# An antibody Fv against Vibrio ComE operon protein 1

The binder covers a surface of Vibrio ComE operon protein 1 formed by two glycine-containing loops and their neighbouring helices. The glycines leave backbone accessible, while lysines place positive charge around them.

Target sequence: MFNMKWILTLCLFVFAPFSMAADSATDKYEGIEITVNINTATAEEIATMLKGIGEKKAQSIVDYREEHGPFKTAADLKSVKGIGEATVKKNEDRILL

Starting antibody Fv: VH: QVQLVQSGAEVKKPGASVKVSCKASGYDFTEYAMNWVRQAPGQGLEWMGWIFAGNGFTDYAQKVQGRVTMTADTSTSTAYMDLRSLRSDDTAVYYCARENDETSGNAFDVWGQGTTVTVSS VL: DIVMTQTPLSLSVTPGQPASISCKSSQSLLGKFGSNLLYWYLQKPGQPPQLLIYEASNRFSGVPDRFSGSGSGTDFTLKISRVEAEDVGIYYCMQNLDLPLTFGQGTKVEIK

Computed backbone of the complex, before any changes:
């Protein structure tokens, strides 16, 4: 039987040779499942990938995790200045820890 | 002071397009979402969609999906709503509204003055 | 889509008397982090809407304290403790929990 993880990885690699970089940097494809690890991503990646989060809020996310340690839940983003619950809700399927 | 100033009234025929502008001032345009809301004569408020100028993300209401494009020009701090294939039931006042998740819990805390779009034969 | 139902649709109030507007949602607006993503706007005649209450109960800056919001989950209320002439207009509730964002039908408040 096919390994579904292998098939998914191959499709992403074939369609977008920079898919790994695009998912982490600049790619905004509608309908493609996109996730970003908020504990490891750069401010630029966060600002590119999360809805309603610009460069200043993305830097605040990075600053917060550097000062307080890694986020334990997506909900912990509310502790970052300037991020509302509706903004976090819009990104709930995009956030990986 | 935070301000949203919209383009002037438009009269269009069915099948045409309209592009409404919303010029923002007094805040960092790239850090807040801009929502578009319309109001047909004598009717309530209908959300059309939003754009985040900082990274270009948009979502559109299903009713207008495929006919609307929302864009932003960060060099002029101006949001645009382009509605195509106009019908008479698109006659409405169109508002832009800033969504503020910093101090107002994702409320629409500043609204433009509205742009009247009339679609008639 | 989350349906927002306001009652009454029209309200005629003697000046200085209280007014109460109900907004009910077809599903809970309580977010996982404890916020009710429910908002109240006033549209005065000939004006765009203006924010009154955010997250069910917080008054926006500059809004008089005669306005108060309450409720949680699916049932929300806007109260005006003493209606004044400047309070005339159409009141809308809105949810920002899920897309599409949706408004109630509006409640027209008049002075009699």
């Amino acid at each position: 039987m096919f390994n579904m993880k292998w098939i998914l990885t191959l499709c992403l690699f074939v369609f977008a040779p920079f898919s790994m970089a695009a998912d982490s940097a600049t790619d905004k494809y509608e309908g493609i499942e996109i996730t970003v690890n908020i504990n490891t991503a750069t401010a630029e990646e966060i600002a590119t990938m999360l809805k309603g989060i610009g460069e200043k809020k993305a830097q605040s996310i990075v600053d917060y995790r550097e000062e307080h340690g890694p986020f334990k839940t997506a909900a912990d983003l509310k502790s970052v200045k300037g991020i509302g619950e509706a903004t976090v809700k819009k990104n709930e399927d995009r956030i990986l820890l | 002071q935070v301000q949203l100033v919209q383009s002037g009234a438009e009269v269009k025929k069915p099948g045409a397009s309209v592009k409404v502008s919303c010029k923002a001032s007094g805040y960092d345009f790239t850090e807040y979402a801009m929502n578009w809301v319309r109001q047909a004569p004598g009717q309530g408020l209908e959300w059309m969609g939003w754009i985040f100028a900082g990274n270009g993300f948009t979502d559109y209401a299903q009713k207008v999906q495929g006919r609307v494009t929302m864009t932003a020009d960060t060099s002029t701090s101006t949001a645009y709503m382009d509605l195509r294939s106009l019908r008479s039931d698109d006659t409405a006042v169109y508002y832009c509204a800033r969504e503020n998740d910093e101090t107002s819990g994702n409320a629409f805390d500043v609204w433009g003055q509205g742009t009247t779009v009339t679609v008639s034969s | 889509d989350i349906v927002m139902t306001q009652t009454p649709l029209s309200l005629s109030v003697t000046p200085g008397q209280p007014a109460s507007i109900s907004c009910k949602s077809s599903q809970s607006l309580l977010g996982k982090f404890g916020s009710n993503l429910l908002y109240w706007y006033l549209q005065k005649p000939g004006q765009p809407p203006q924010l009154l209450i955010y997250e069910a109960s917080n008054r926006f800056s500059g809004v008089p304290d005669r306005f108060s919001g309450s409720g949680s989950g699916t049932d929300f209320t806007l109260k005006i403790s003493r209606v004044e002439a400047e309070d005339v207009g159409i009141y809308y509730c809105m949810q920002n929990l899920d897309l599409p964002l949706t408004f109630g039908q509006g409640t027209k408040v008049e002075i009699k």

Residues are numbered sequentially along each chain, not by an antibody convention. All structures and binding outcomes here are computed predictions, and none comes from an experiment. Each mutant is compared with the working design, the best so far.

## 1. Heavy-chain Glu99→Tyr

Heavy-chain Glu99, in CDR-H3, forms a salt bridge with target Lys90. With tyrosine, predicted affinity is far lower, so glutamate stays. The mutant cannot be placed confidently on the target, but a bulky, neutral ring is plausibly a poor partner for the lysine's charge.

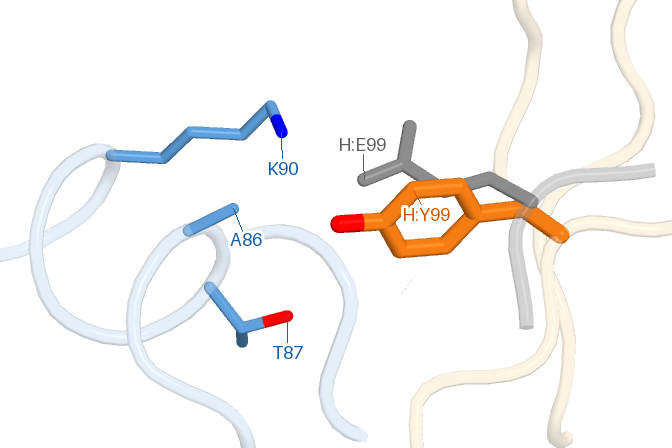
Heavy-chain Glu99→Tyr, with the old side chain gray, the new one orange, and target Ala86, Thr87 and Lys90 blue. Only one of the repeated predictions is pictured each time, with dashes for its possible hydrogen bonds; the text follows the consensus of the predictions, so the two can differ.

## 2. Heavy-chain Glu31→Trp

In CDR-H1, heavy-chain Glu31 rests against target Gly54 and Lys56 and hydrogen-bonds to the backbone of Glu55 and Lys56. Its own backbone bonds to target Lys57. The tryptophan mutant ranks far lower and is dropped. No reliable pose emerges. Glutamate probably caps the start of a target helix, accepting hydrogen bonds as tryptophan cannot.

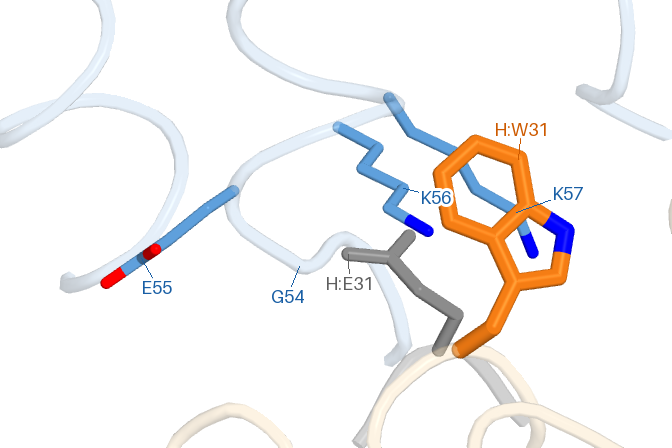
Heavy-chain Glu31→Trp, laid onto the earlier design's pose beside target Gly54, Glu55, Lys56 and Lys57.

## 3. Light-chain Leu37→Lys

Light-chain Leu37, in CDR-L1, lies against target Glu85 and Ala86. Lysine makes the design far less likely to bind, by the model, and is discarded. The binding geometry is uncertain, but burying a charge may cost more than the nearby glutamate repays.

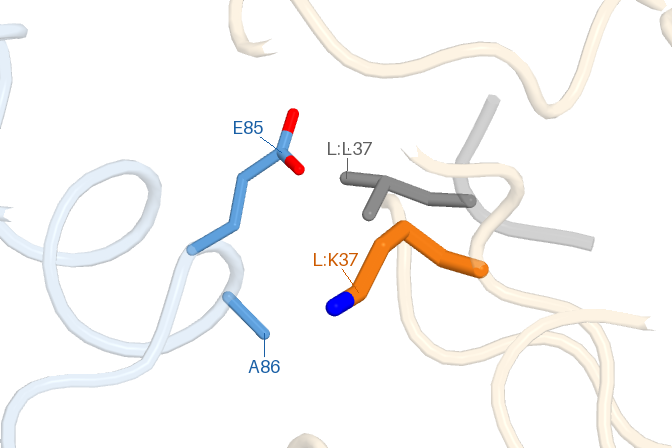
Light-chain Leu37→Lys beside target Glu85 and Ala86.

## 4. Heavy-chain Asp101→Leu

Heavy-chain Asp101, in CDR-H3, makes a salt bridge with target Lys57 and a hydrogen bond with Thr87. Leucine ranks lower, and aspartate remains. No dependable structure is predicted, although leucine's inability to make either polar interaction is a likely cause.

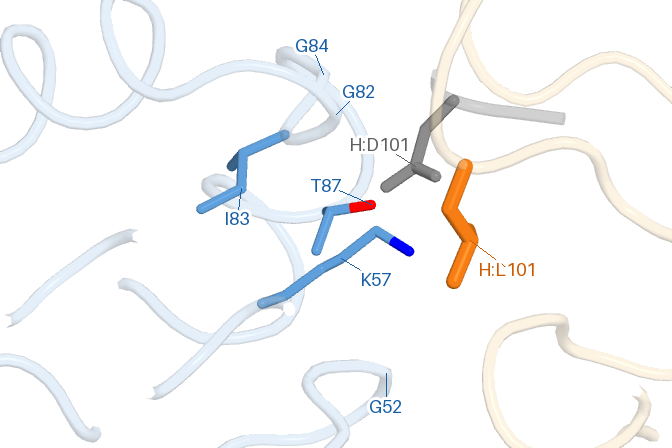
Heavy-chain Asp101→Leu near target Lys57, Gly84 and Thr87.

## 5. Light-chain Asp98→Trp

In CDR-L3, light-chain Asp98 forms a salt bridge with target Lys89. Predicted affinity is higher with tryptophan, and this mutant becomes the working design.

Light-chain Trp98 and Leu97 now both contact target Lys89, while heavy-chain Asp28 loses its salt bridge to target Lys56. Lysine has a hydrocarbon stem as well as a charged tip, so nonpolar contact may offer an alternative to charge pairing.

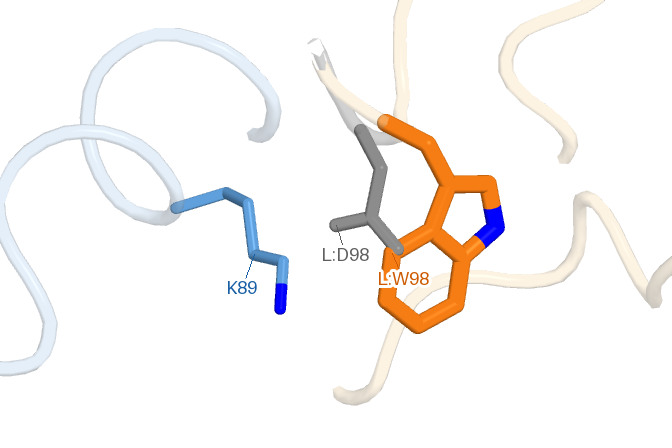
Light-chain Asp98→Trp beside target Lys89.

## 6. Heavy-chain Phe52→Gln

Heavy-chain Phe52, in CDR-H2, covers target Gly52, Ile53 and Gly54. The glutamine mutant ranks far lower, so phenylalanine is retained.

Glutamine reaches only target Gly52. Heavy-chain Asn106 also loses contact with target Gly84, although heavy-chain Asp28 regains its salt bridge. A flat ring probably fits this exposed loop better than a flexible amide does.

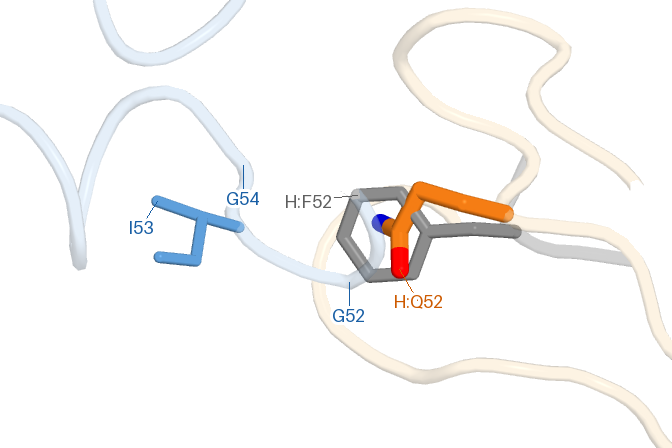
Heavy-chain Phe52→Gln with target Gly52, Ile53 and Gly54.

## 7. Light-chain Lys32→Tyr

Light-chain Lys32, in CDR-L1, hydrogen-bonds to target Glu85 through its backbone. By the model, the tyrosine mutant is more likely to bind, and it is carried forward.

Tyrosine keeps that bond, settles against target Lys89 and Glu92, and hydrogen-bonds to Glu92. Heavy-chain Asp101 also gains contact with target Gly84. The benefit likely comes from adding side-chain contacts where only backbone was engaged.

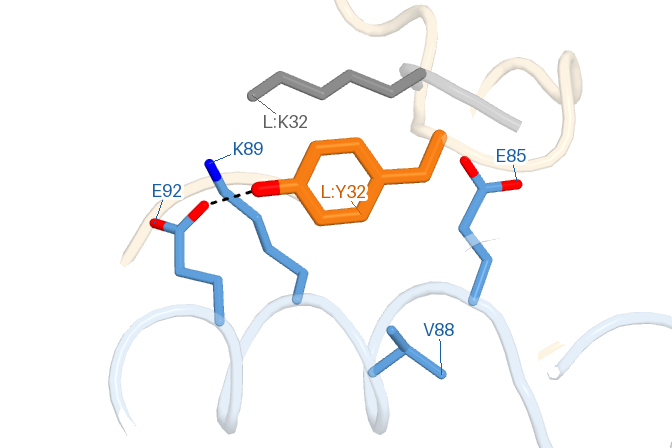
Light-chain Lys32→Tyr alongside target Glu85, Val88, Lys89 and Glu92.

## 8. Heavy-chain Asn106→Gly

In CDR-H3, heavy-chain Asn106 touches target Gly84 and Ala86, and hydrogen-bonds to Thr87 and the backbone of Glu85 and Ala86. Glycine gives lower predicted affinity and is not kept.

It only grazes target Ala86. Heavy-chain Asp101 picks up contacts with target Gly84, Ala86 and Thr87 but gives up its salt bridge to Lys57, which suggests incomplete compensation for the missing amide.

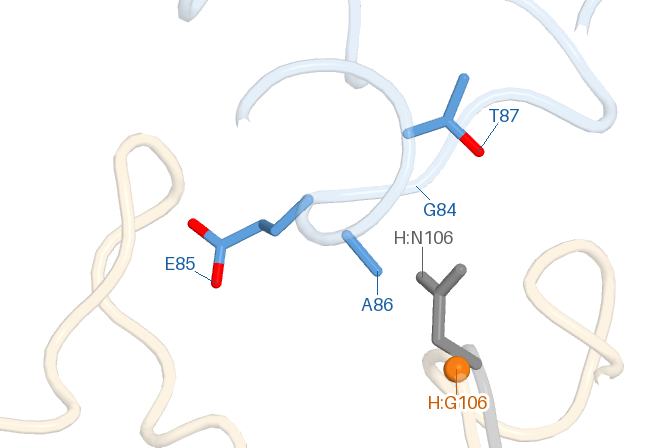
Heavy-chain Asn106→Gly with target Gly84, Glu85, Ala86 and Thr87.

## 9. Light-chain Phe33→Tyr

Light-chain Phe33, in CDR-L1, nestles among target Ala75, Leu77, Lys78, Glu85 and Val88, and its backbone bonds to Glu85. Tyrosine ranks about the same, leaving the working design unchanged.

The ring keeps its neighbours, and the residue adds contact with target Gly84 and hydrogen bonds to the backbone of Leu77, Lys78 and Ile83. These bonds may merely repay the cost of stripping water from the hydroxyl.

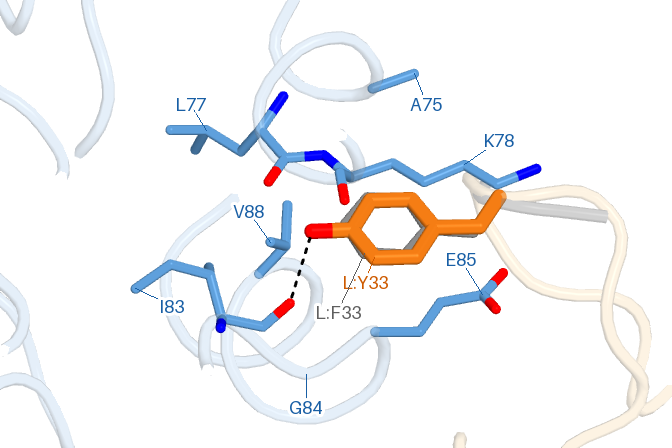
Light-chain Phe33→Tyr among target Ala75, Leu77, Lys78, Ile83, Glu85 and Val88.

## 10. Heavy-chain Asn106→Thr

This substitution puts threonine where heavy-chain Asn106 hydrogen-bonds to target Glu85, Ala86 and Thr87. Predicted affinity is far lower, and asparagine stays.

Only contact with target Ala86 survives. Both glycine and threonine lose the hydrogen bonds, suggesting that the amide's reach and geometry matter. The contacts do not explain why threonine costs more.

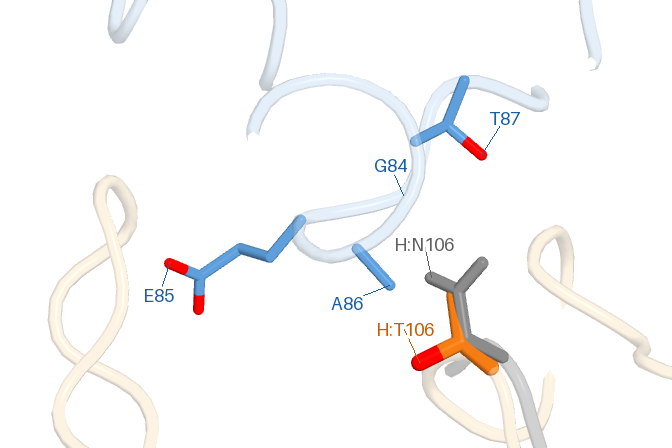
Heavy-chain Asn106→Thr beside target Gly84, Glu85, Ala86 and Thr87.

## 11. Light-chain Trp98→Asp

Light-chain Trp98, which leans on target Lys89, reverts to aspartate. Predicted affinity is essentially unchanged, and the working design keeps tryptophan.

The salt bridge returns, light-chain Gly34 bonds through its backbone to target Glu85, and light-chain Asn96 meets target Ala86. Tryptophan's earlier advantage seems to depend on context, perhaps because light-chain Tyr32 now also covers target Lys89.

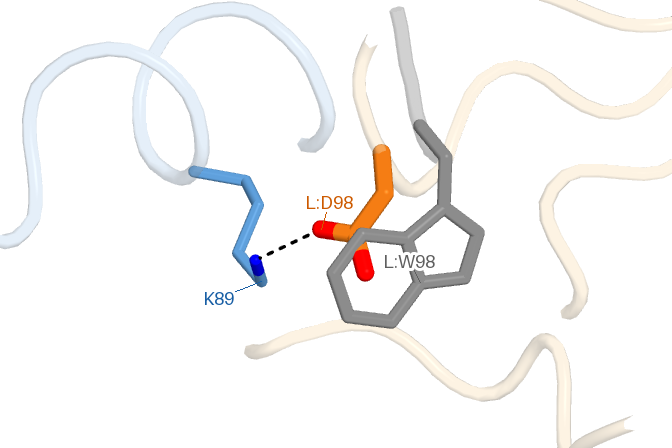
Light-chain Trp98→Asp next to target Lys89.

## 12. Heavy-chain Asn55→Met

Heavy-chain Asn55, in CDR-H2, hydrogen-bonds to the backbone of target Ala47 and Leu50. The model finds the methionine mutant less likely to bind, so it is set aside.

Methionine touches target Thr48 instead, and heavy-chain Asp59 loses its salt bridge to target Lys51. Nonpolar contact apparently cannot replace the amide's backbone bonds.

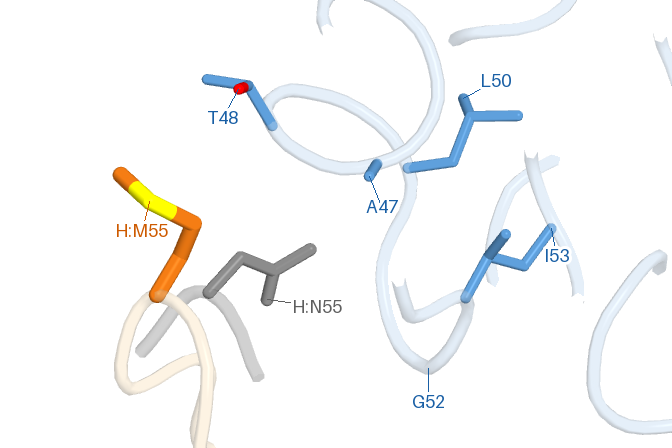
Heavy-chain Asn55→Met near target Ala47, Thr48 and Leu50.

## 13. Light-chain Ser35→Pro

In CDR-L1, the backbone of light-chain Ser35 hydrogen-bonds to target Glu85. Proline ranks lower, so serine remains.

Proline scarcely reaches that glutamate, and light-chain Tyr32 loses its packing against target Glu92. The likely problem is that proline has no backbone NH to donate, and it may also distort the loop.

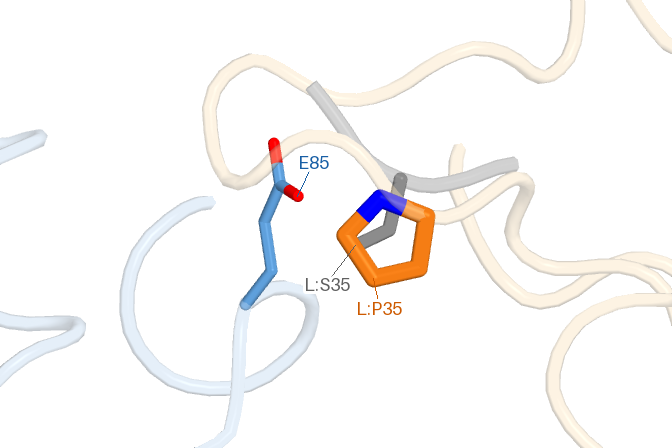
Light-chain Ser35→Pro beside target Glu85.

## 14. Heavy-chain Ala33→Ile

Heavy-chain Ala33, in CDR-H1, makes no consistent contact with the target. With isoleucine, predicted affinity is higher, and the substitution joins the working design.

Isoleucine reaches target Gly52 and Lys90, probably filling a gap between them. Heavy-chain Asn55 gains contact and a hydrogen bond with target Thr48, and heavy-chain Gly56 bonds backbone to backbone with target Ala25. These shifts may contribute, although heavy-chain Phe57 loses contact with target Leu50.

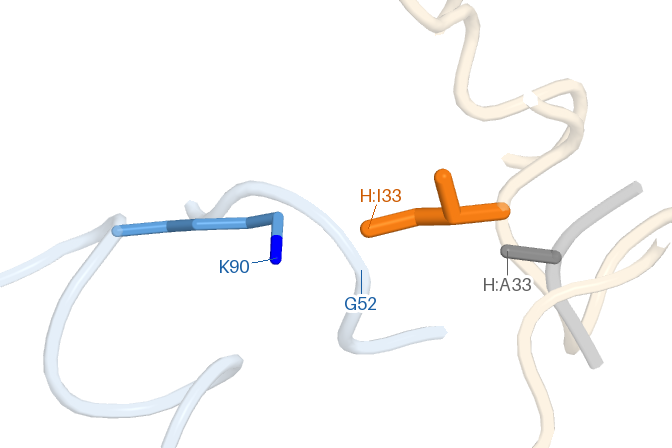
Heavy-chain Ala33→Ile with target Gly52 and Lys90.

## 15. Heavy-chain Thr58→Asp

Heavy-chain Thr58, in CDR-H2, hydrogen-bonds to target Thr26 through both side chain and backbone. The aspartate mutant ranks about level, and threonine is kept.

Aspartate preserves these bonds and adds another to target Ser24, while heavy-chain Asp59 loses its salt bridge to target Lys51. Gain and loss may cancel.

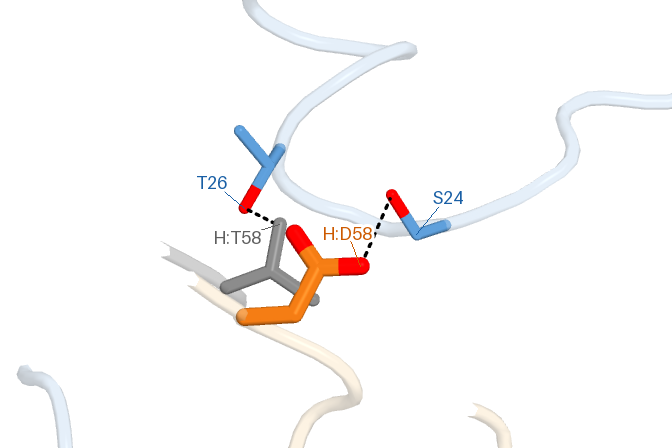
Heavy-chain Thr58→Asp beside target Ser24 and Thr26.

## The final design and what the target wants

The best design overall carries heavy-chain Ala33→Ile with light-chain Lys32→Tyr and Asp98→Trp. It ranks far higher than the starting design, and its interface is confidently predicted.

Final sequence: VH: QVQLVQSGAEVKKPGASVKVSCKASGYDFTEYIMNWVRQAPGQGLEWMGWIFAGNGFTDYAQKVQGRVTMTADTSTSTAYMDLRSLRSDDTAVYYCARENDETSGNAFDVWGQGTTVTVSS VL: DIVMTQTPLSLSVTPGQPASISCKSSQSLLGYFGSNLLYWYLQKPGQPPQLLIYEASNRFSGVPDRFSGSGSGTDFTLKISRVEAEDVGIYYCMQNLWLPLTFGQGTKVEIK

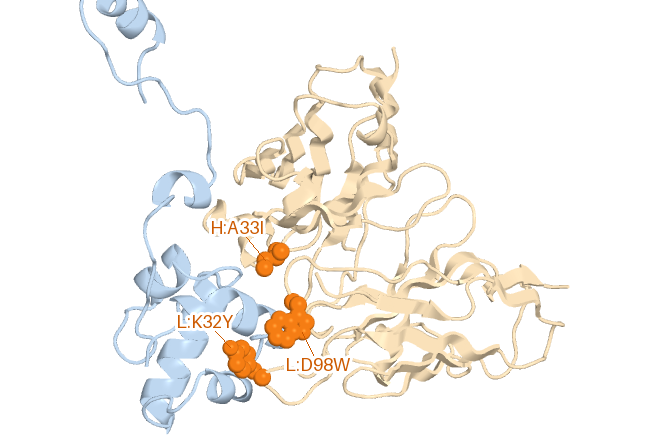
The final complex, with the target pale blue, the binder pale orange, and side chains that differ from the start as orange spheres.

The predictions favor acidic side chains at heavy-chain 99 and 101, facing target Lys90 and Lys57. They also favor polar groups that reach the target's backbone, as heavy-chain Glu31, Asn55 and Asn106 do.

For packing, they favor an aromatic ring at heavy-chain 52 and a branched hydrophobic residue at heavy-chain 33, both against the target's Gly52 loop. Light-chain Tyr32 suits target Lys89 and Glu92. Light-chain 33 accepts phenylalanine or tyrosine, and with Tyr32 present, light-chain 98 accepts tryptophan or aspartate.

The changes to avoid, by these predictions, are trading the heavy-chain polar anchors for hydrophobic bulk, shortening heavy-chain Asn106, replacing the ring at heavy-chain 52 with an amide, and placing lysine at light-chain 37 or proline at light-chain 35.